Q: What is the target?

A: It is a TfoX N-terminal domain-containing protein from Cellulomonas, possibly just one domain of it. The binder is a nanobody. Every structure and binding outcome here is computed, and none is measured.

Q: Take these sequences, numbered sequentially rather than by an antibody scheme.

Target: MVDEVLVGRVRELVGARVPVEERRMFGGVAFLVGGHMAVGVSGKQGGLMVRVPPEETPSLLAEPGTRPFEMRGRGLAGWLLVEPGAVADDDELDRWVDAGVAHARSLPPKE

Starting nanobody: QVQLVESGGGLVQPGRSLRLSCAASGYLFEDDIMAWYRQAPGKQRELVASIFLPAFIEYADSVKGRFTISRDNGKNTVYLQMNSLKPEDTAVYYCNVDNRNYWGQGTQVTVSS

Here is the predicted structure of the unmutated complex.
Amino acid sequence: MVDEVLVGRVRELVGARVPVEERRMFGGVAFLVGGHMAVGVSGKQGGLMVRVPPEETPSLLAEPGTRPFEMRGRGLAGWLLVEPGAVADDDELDRWVDAGVAHARSLPPKE
Amino acid sequence: QVQLVESGGGLVQPGRSLRLSCAASGYLFEDDIMAWYRQAPGKQRELVASIFLPAFIEYADSVKGRFTISRDNGKNTVYLQMNSLKPEDTAVYYCNVDNRNYWGQGTQVTVSS
Repeated sequence: MVDEVLVGRVRELVGARVPVEERRMFGGVAFLVGGHMAVGVSGKQGGLMVRVPPEETPSLLAEPGTRPFEMRGRGLAGWLLVEPGAVADDDELDRWVDAGVAHARSLPPKE
Repeated sequence: QVQLVESGGGLVQPGRSLRLSCAASGYLFEDDIMAWYRQAPGKQRELVASIFLPAFIEYADSVKGRFTISRDNGKNTVYLQMNSLKPEDTAVYYCNVDNRNYWGQGTQVTVSS
């Protein structure tokens, strides 16, 4: 089950900044900015999935409550999972949402 | 400006396997949703499998446990491994960039004795 409270918190933060599309898929919620996933709420793993520059991934993984977003035992560069405890504070959630939105906006337009 | 070319279809006996490939030319984003659809004669096109990032995979109920979708970004290619094929899997199979509505021309799969 996806954490609907966290989804609501993320919706408010992203929507206050930029036009956003929400897509419910694969048991979670993805927030798309310019057609790119910026952040998401994982139903399976819990927590906030954040898209970041791949080259910044190692330094961001040094922060508390972060881990690689792993798929089939392999970490995916450019994607982090921020554990629910690390985004319980509104200022921390805001900071991670900012990071994901900024990165998504930096990507080439999909269309 | 994405072109998709499916391959790997053919005529096989029930219970056998095929591996479909979908080669993309042009730019695919890591967060594009790639999908396989199929269409049997006289039927509507139906979703078979979709993949969004390697961890987010969905299958039609009729193919769960038999088919596996995967994606190789280094080769710009999406695969559909089809095991334990049944006559009802007979269709033209299409690869698609689902979120951007690009389609391949399709590859025929026929499962018959």

Where is the site?

A: It spans target strands and loops. Met25, Phe26, Met37, Met49, Phe69, Met71 and Trp79 offer hydrophobic surface, alongside His36 and the positively charged Arg23, Arg51 and Lys110. Each variant alters the nanobody's CDR loops and is compared with the working design, the best so far.

Q: What do D32M and I33P in CDR1 do?

A: Predicted affinity falls. The binder's Asp32 forms a salt bridge with target Lys110, and Ile33 rests against target Met25. Methionine removes the charge and proline constrains the backbone. Either could matter, but the variant cannot be placed reliably.

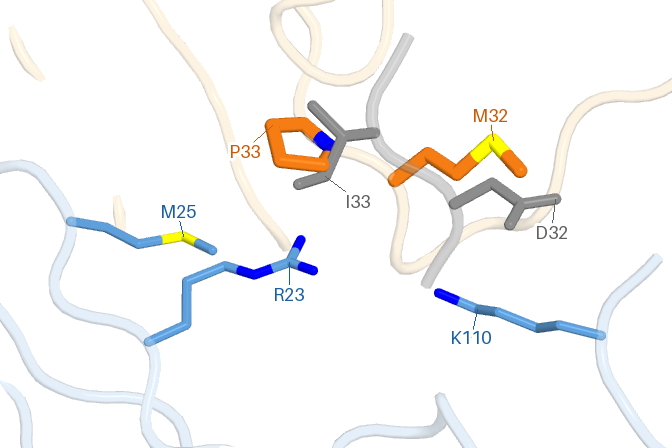
D32M and I33P near Arg23, Met25 and Lys110, with old side chains gray, new ones orange and target residues blue. Here and below, any dashes link polar atoms that lie close in one sampled model; the discussion ignores those that don't recur across predictions.

Q: And F56V with I57Y, in CDR2?

A: The variant is less likely to bind, by the model, and its position is uncertain. Binder Phe56 lies against target Phe26, Met49 and Phe69, which valine is probably too short to span. Ile57 only grazes Phe26, so tyrosine's effect is unclear.

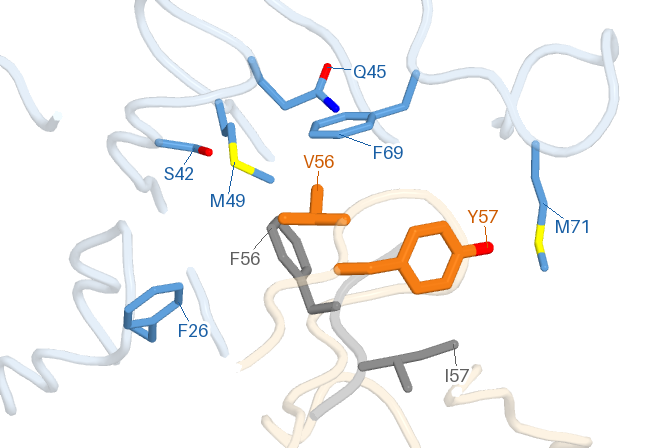
F56V and I57Y with target Phe26, Met49 and Phe69.

Q: What about A55V in CDR2 and N99D in CDR3?

A: Predicted binding is improved, and both are kept. Val55 meets target Phe69 and Met71 as alanine does, with more hydrophobic surface. Asn99 hardly reaches the target, whereas Asp99 forms a salt bridge with Lys110. Binder Ile33 also gains contact with Arg23. Either substitution could be responsible.

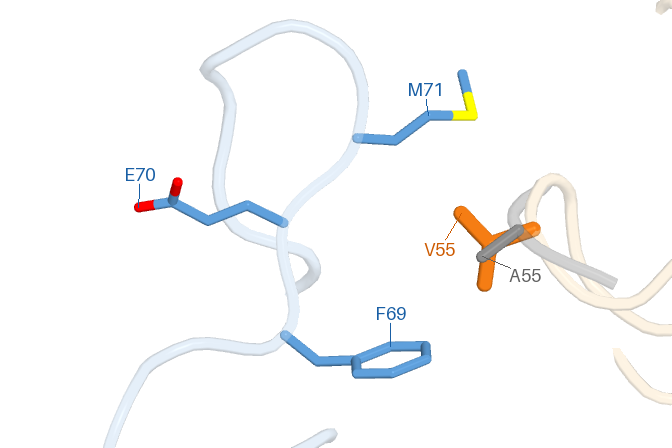
A55V beside target Phe69, Glu70 and Met71.

Q: How do I57V and E58K fare in CDR2?

A: The modelled interaction gets stronger, so both join the working design. Position 57 still skims target Phe26, and Lys58 leans on that ring as glutamate does. Elsewhere, binder Glu30 gains a salt bridge with Arg51, while Ile33 and Asp98 lose contact with Arg23. These contacts offer no clear explanation.

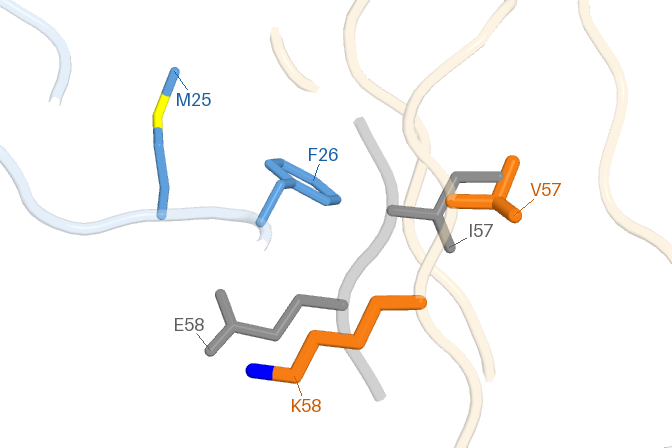
I57V and E58K near target Met25 and Phe26.

Q: And I51P with V55I, also in CDR2?

A: Predicted affinity falls sharply, and no dependable pose emerges. Ile51 scarcely meets target Phe26, but proline lacks a backbone NH and may distort the base of the loop. Isoleucine also adds bulk where Val55 meets Phe69 and Met71.

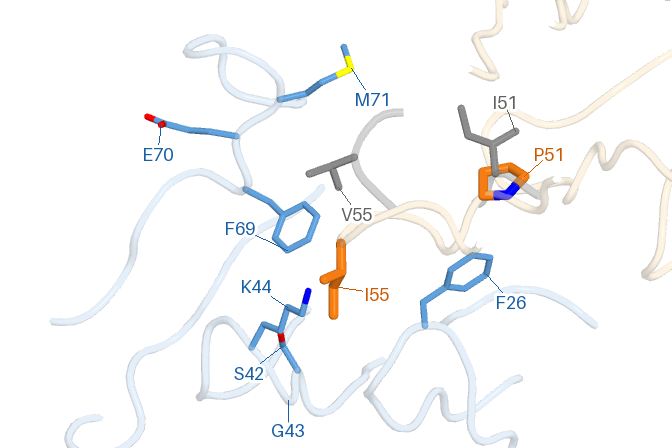
I51P and V55I, laid onto the earlier design's pose, with target Phe26, Phe69 and Met71.

Q: What happens with P54Q and K58Y in CDR2, plus R100Q in CDR3?

A: This variant is inferior by the score. Gln54 gives up proline's contact with target Met71, and Tyr58 retains the one with Phe26. Arg100 lies along target Lys110, but the shorter Gln100 merely brushes Glu111. Those losses may outweigh a new salt bridge from binder Asp99 to Arg23.

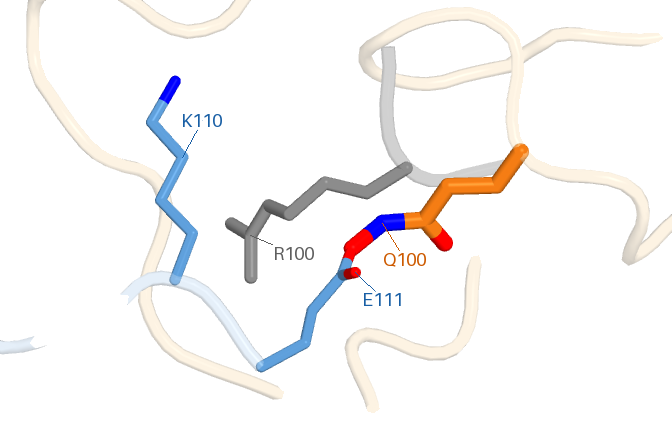
R100Q near target Lys110 and Glu111.

Q: How about E30K in CDR1 with V55I?

A: Predicted binding is reduced. Binder Glu30 has a salt bridge to target Arg51 and a hydrogen bond to Trp79. Lysine makes neither, and its charge may be repelled by the arginine. Ile55 keeps Phe69 but loses Met71.

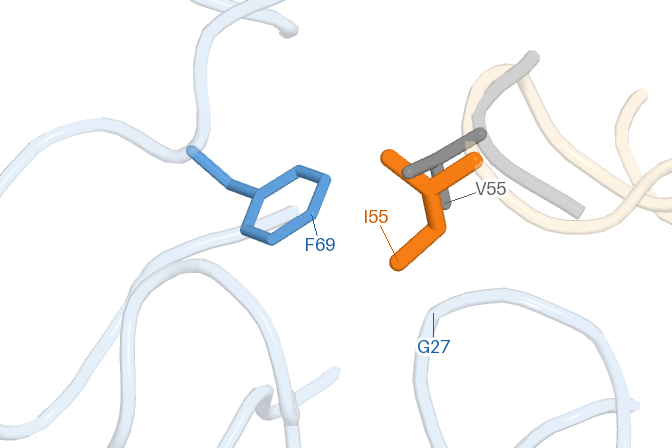
V55I with target Gly27 and Phe69, the old binder laid onto the new pose.

Q: What comes of I33Y in CDR1 and F56L in CDR2?

A: The modelled interaction gets much weaker. Tyr33 touches target Arg23 and Met25 instead of Met25 and Phe26. Leu56 trades Phe26, Met49 and Phe69 for Met25 alone, and binder Phe52 loses Phe26 too. The aromatic cluster around that target ring seems to come apart.

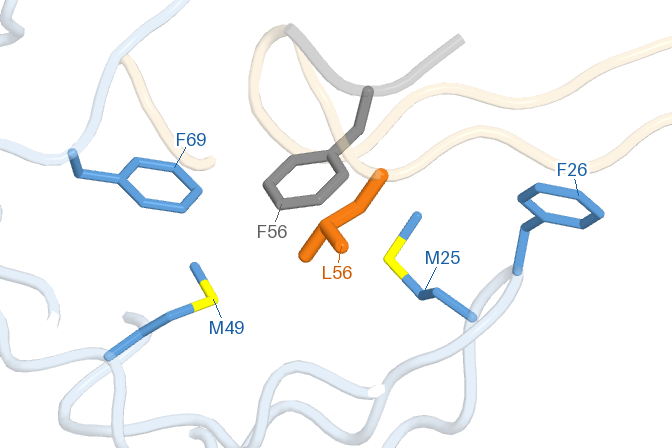
F56L among target Met25, Phe26, Met49 and Phe69.

Q: And F52I with F56Y, both in CDR2?

A: Predicted affinity falls. The pose shifts, and Ile52 meets target Arg23 and Met25, where Phe52 covers Met25, Phe26 and Met37. Tyr56 keeps Met49 and finds new neighbours, including Met25 and Met37, but leaves Phe26 and Phe69. Binder Lys58 also leaves Phe26, although Val57 gains a backbone hydrogen bond to it. The new contacts apparently fail to replace the aromatic packing.

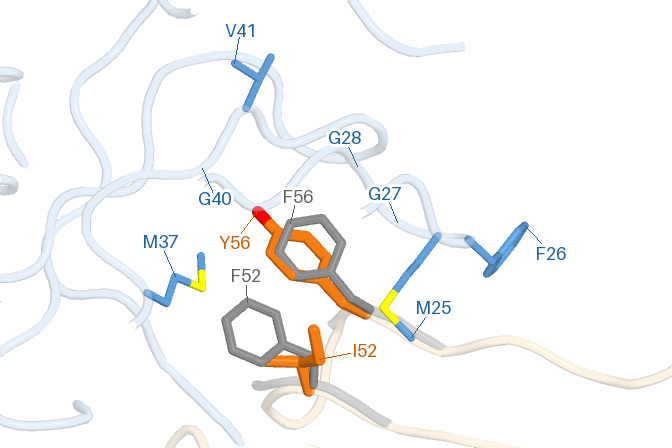
F52I and F56Y with target Met25, Phe26 and Met37, the old binder laid onto the new pose.

Q: What does V55I do alongside R100G in CDR3?

A: By the model, the variant is less likely to bind. Ile55 touches target Gln45 and Phe69 but not Met71, and binder Phe56 loses Phe69. Gly100 has no side chain to lay against target Lys110, and Asp99 loses its bridge to that lysine. Both loops give something up.

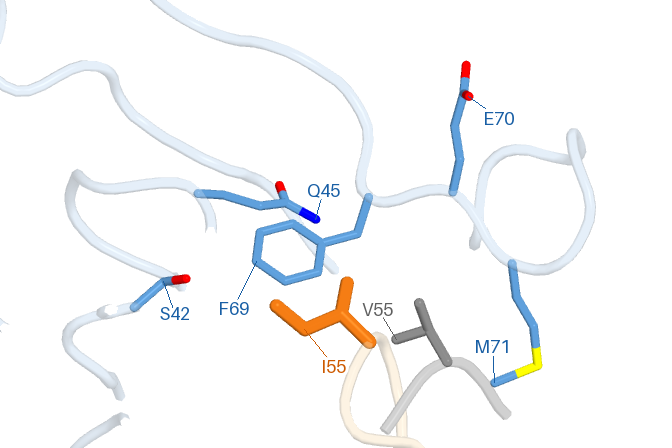
V55I near target Gln45, Phe69 and Met71.

Q: How do F29R in CDR1 and F52L in CDR2 turn out?

A: Predicted binding is greatly reduced, with no trustworthy placement. Binder Phe29 nestles against target His36 and Lys110, where arginine would bring like charges together. Leucine removes the ring that meets Met25, Phe26 and Met37. Both are plausible causes.

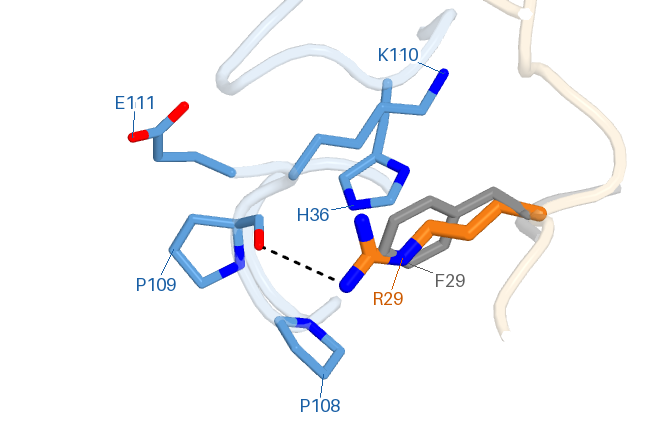
F29R by target His36, Pro108 and Lys110.

Q: What about I33V, P54G and D98E, one in each CDR?

A: Predicted affinity rises, and all three carry forward. Val33 keeps target Phe26 but drops Met25, Gly54 has only a faint contact with Met71, and neither Asp98 nor Glu98 engages the target consistently. Thinner contacts do not explain the gain, though glycine may let CDR2 settle more comfortably.

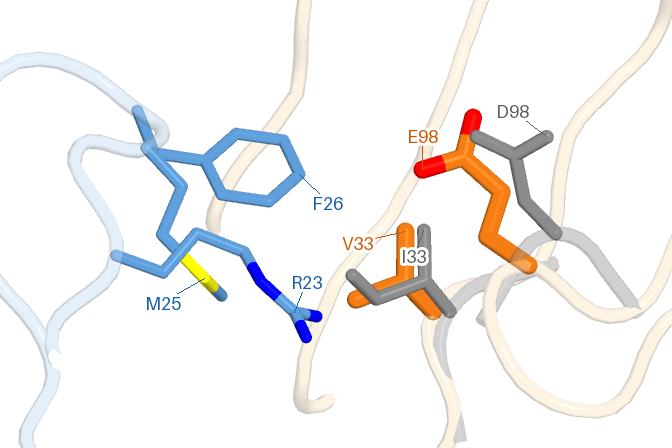
I33V and D98E with target Arg23, Met25 and Phe26.

Q: And F52L with G54P, in CDR2?

A: The modelled interaction gets weaker. Pro54 regains target Met71, but Leu52 holds only Met25 and Met37, losing Phe26. The pose moves: binder Val33 swaps Phe26 for Arg23, and Phe56 swaps Phe26 and Phe69 for Met25 and Gly27. Again, a poorer prediction accompanies lost contact with Phe26.

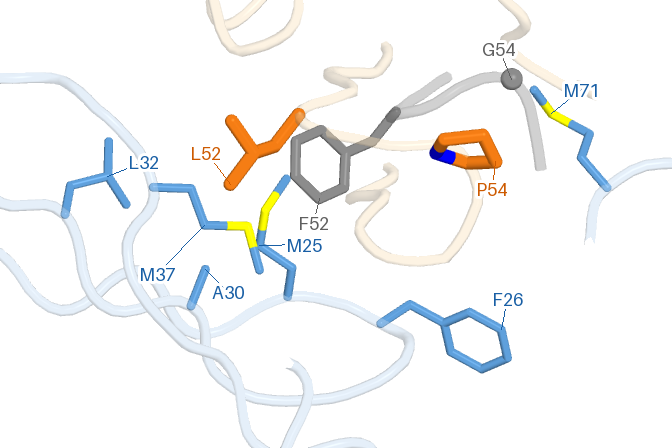
F52L and G54P near target Met25, Phe26, Met37 and Met71.

Q: What follows from V57N in CDR2 and R100I in CDR3?

A: The variant is far inferior by the score, and its pose is unresolved. Val57 is only at the fringe of target Phe26, so asparagine might act through loop shape. Branched isoleucine may be unable to follow target Lys110 as the long Arg100 does.

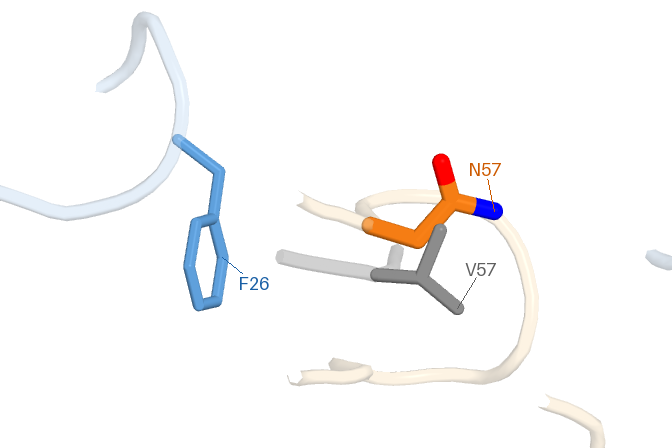
V57N beside target Phe26.

Q: How about D31E in CDR1, with S50P and L53V in CDR2?

A: Predicted affinity drops steeply, leaving no reliable pose. Binder Asp31 bridges target Arg51 and Lys110, and hydrogen-bonds to His36 and the backbones of Met37 and Lys110. Glutamate may be too long for that network. Valine shortens Leu53, which rests on Trp79, and proline may strain the backbone at Ser50, which hardly contacts Phe26.

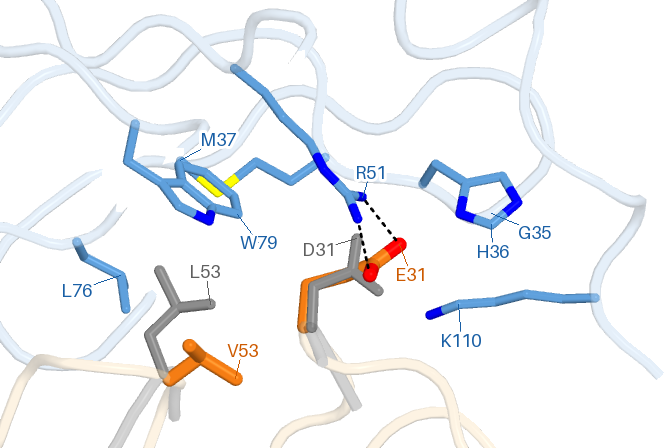
D31E and L53V with target His36, Met37, Arg51, Trp79 and Lys110.

Q: What do F56H in CDR2, and D99V and Y102H in CDR3, do?

A: Predicted binding is reduced. The more polar His56 keeps target Phe26 and Phe69 but loses Met49. Asp99, by now bridging to Arg23, becomes a valine that simply touches it. Binder Asp31 also stops lying against His36. His102 turns a glancing contact with Glu111 into a hydrogen bond, and Val33 gains Met25, apparently without compensating.

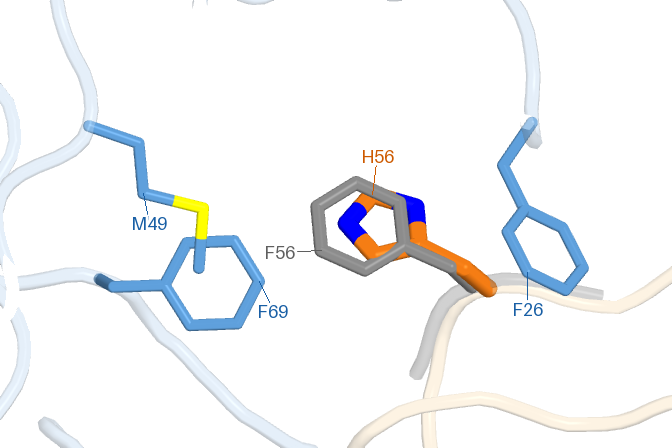
F56H among target Phe26, Met49 and Phe69.

Q: And Y27I with E30S, in CDR1?

A: The variant is more likely to bind, by the model, and becomes the working design. Position 27 has no lasting target contact either way. Ser30 hydrogen-bonds to target Arg51 and Trp79, so glutamate's salt bridge appears dispensable. Binder Asp31 now rests against Met37, giving up His36 and its backbone bond to Lys110. The smaller serine may let the loop reseat, though Ile27 could contribute.

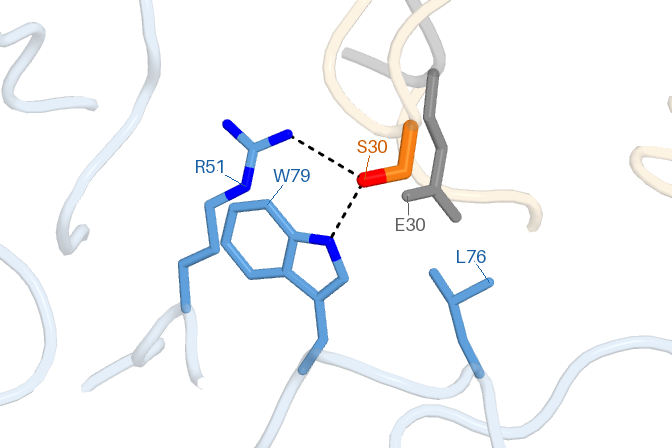
E30S near target Arg51, Leu76 and Trp79.

Q: What happens with D31Y in CDR1 and V57W in CDR2?

A: The modelled interaction gets far weaker, and the binder has no convincing placement. Asp31 fits against target Met37 and Trp79 while bridging Arg51 and Lys110. Tyrosine is bulky and cannot supply that charge. Tryptophan adds more bulk where Val57 just grazes Phe26.

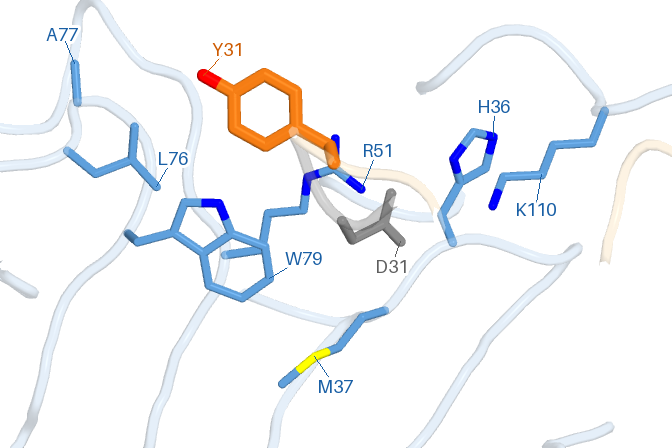
D31Y with target Met37, Arg51, Trp79 and Lys110.

Q: Which design is best overall?

A: The one carrying Y27I, E30S, I33V, P54G, A55V, I57V, E58K, D98E and N99D. Its predicted binding is greatly improved over the start, and its interface is modelled with confidence.

Final nanobody: QVQLVESGGGLVQPGRSLRLSCAASGILFSDDVMAWYRQAPGKQRELVASIFLGVFVKYADSVKGRFTISRDNGKNTVYLQMNSLKPEDTAVYYCNVEDRNYWGQGTQVTVSS

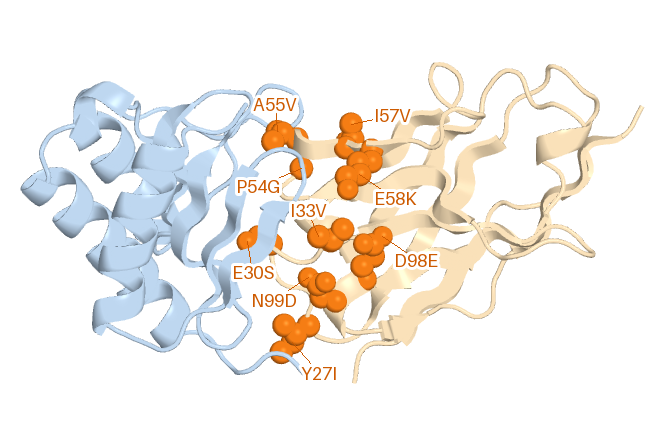
The final complex, target pale blue and binder pale orange, with side chains that differ from the start as orange spheres.

Q: What does this target want from a binder?

A: The predictions favor hydrophobic packing around target Phe26. Binder Phe52 covers it along with Met25 and Met37, Phe56 links it to Met49 and Phe69, and Val33 and Lys58 flank it. Val55 meets target Phe69, and Leu53 meets Leu76 and Trp79.

They also favor short acidic side chains facing the target's positive charges: Asp31 for Arg51 and Lys110, Asp32 for Lys110, and Asp99 for Arg23. Binder position 30 suits a hydrogen-bonding partner for Arg51 and Trp79, such as serine, while Phe29 and Arg100 lie against target Lys110.

The predictions argue against replacing binder Phe52, Phe56, Asp31 or Arg100, enlarging Val55 to isoleucine, adding positive charge at 29 or 30, putting large rings at 33 or 57, and introducing prolines in these loops. Every substitution comes with others, so these are patterns across variants rather than isolated effects.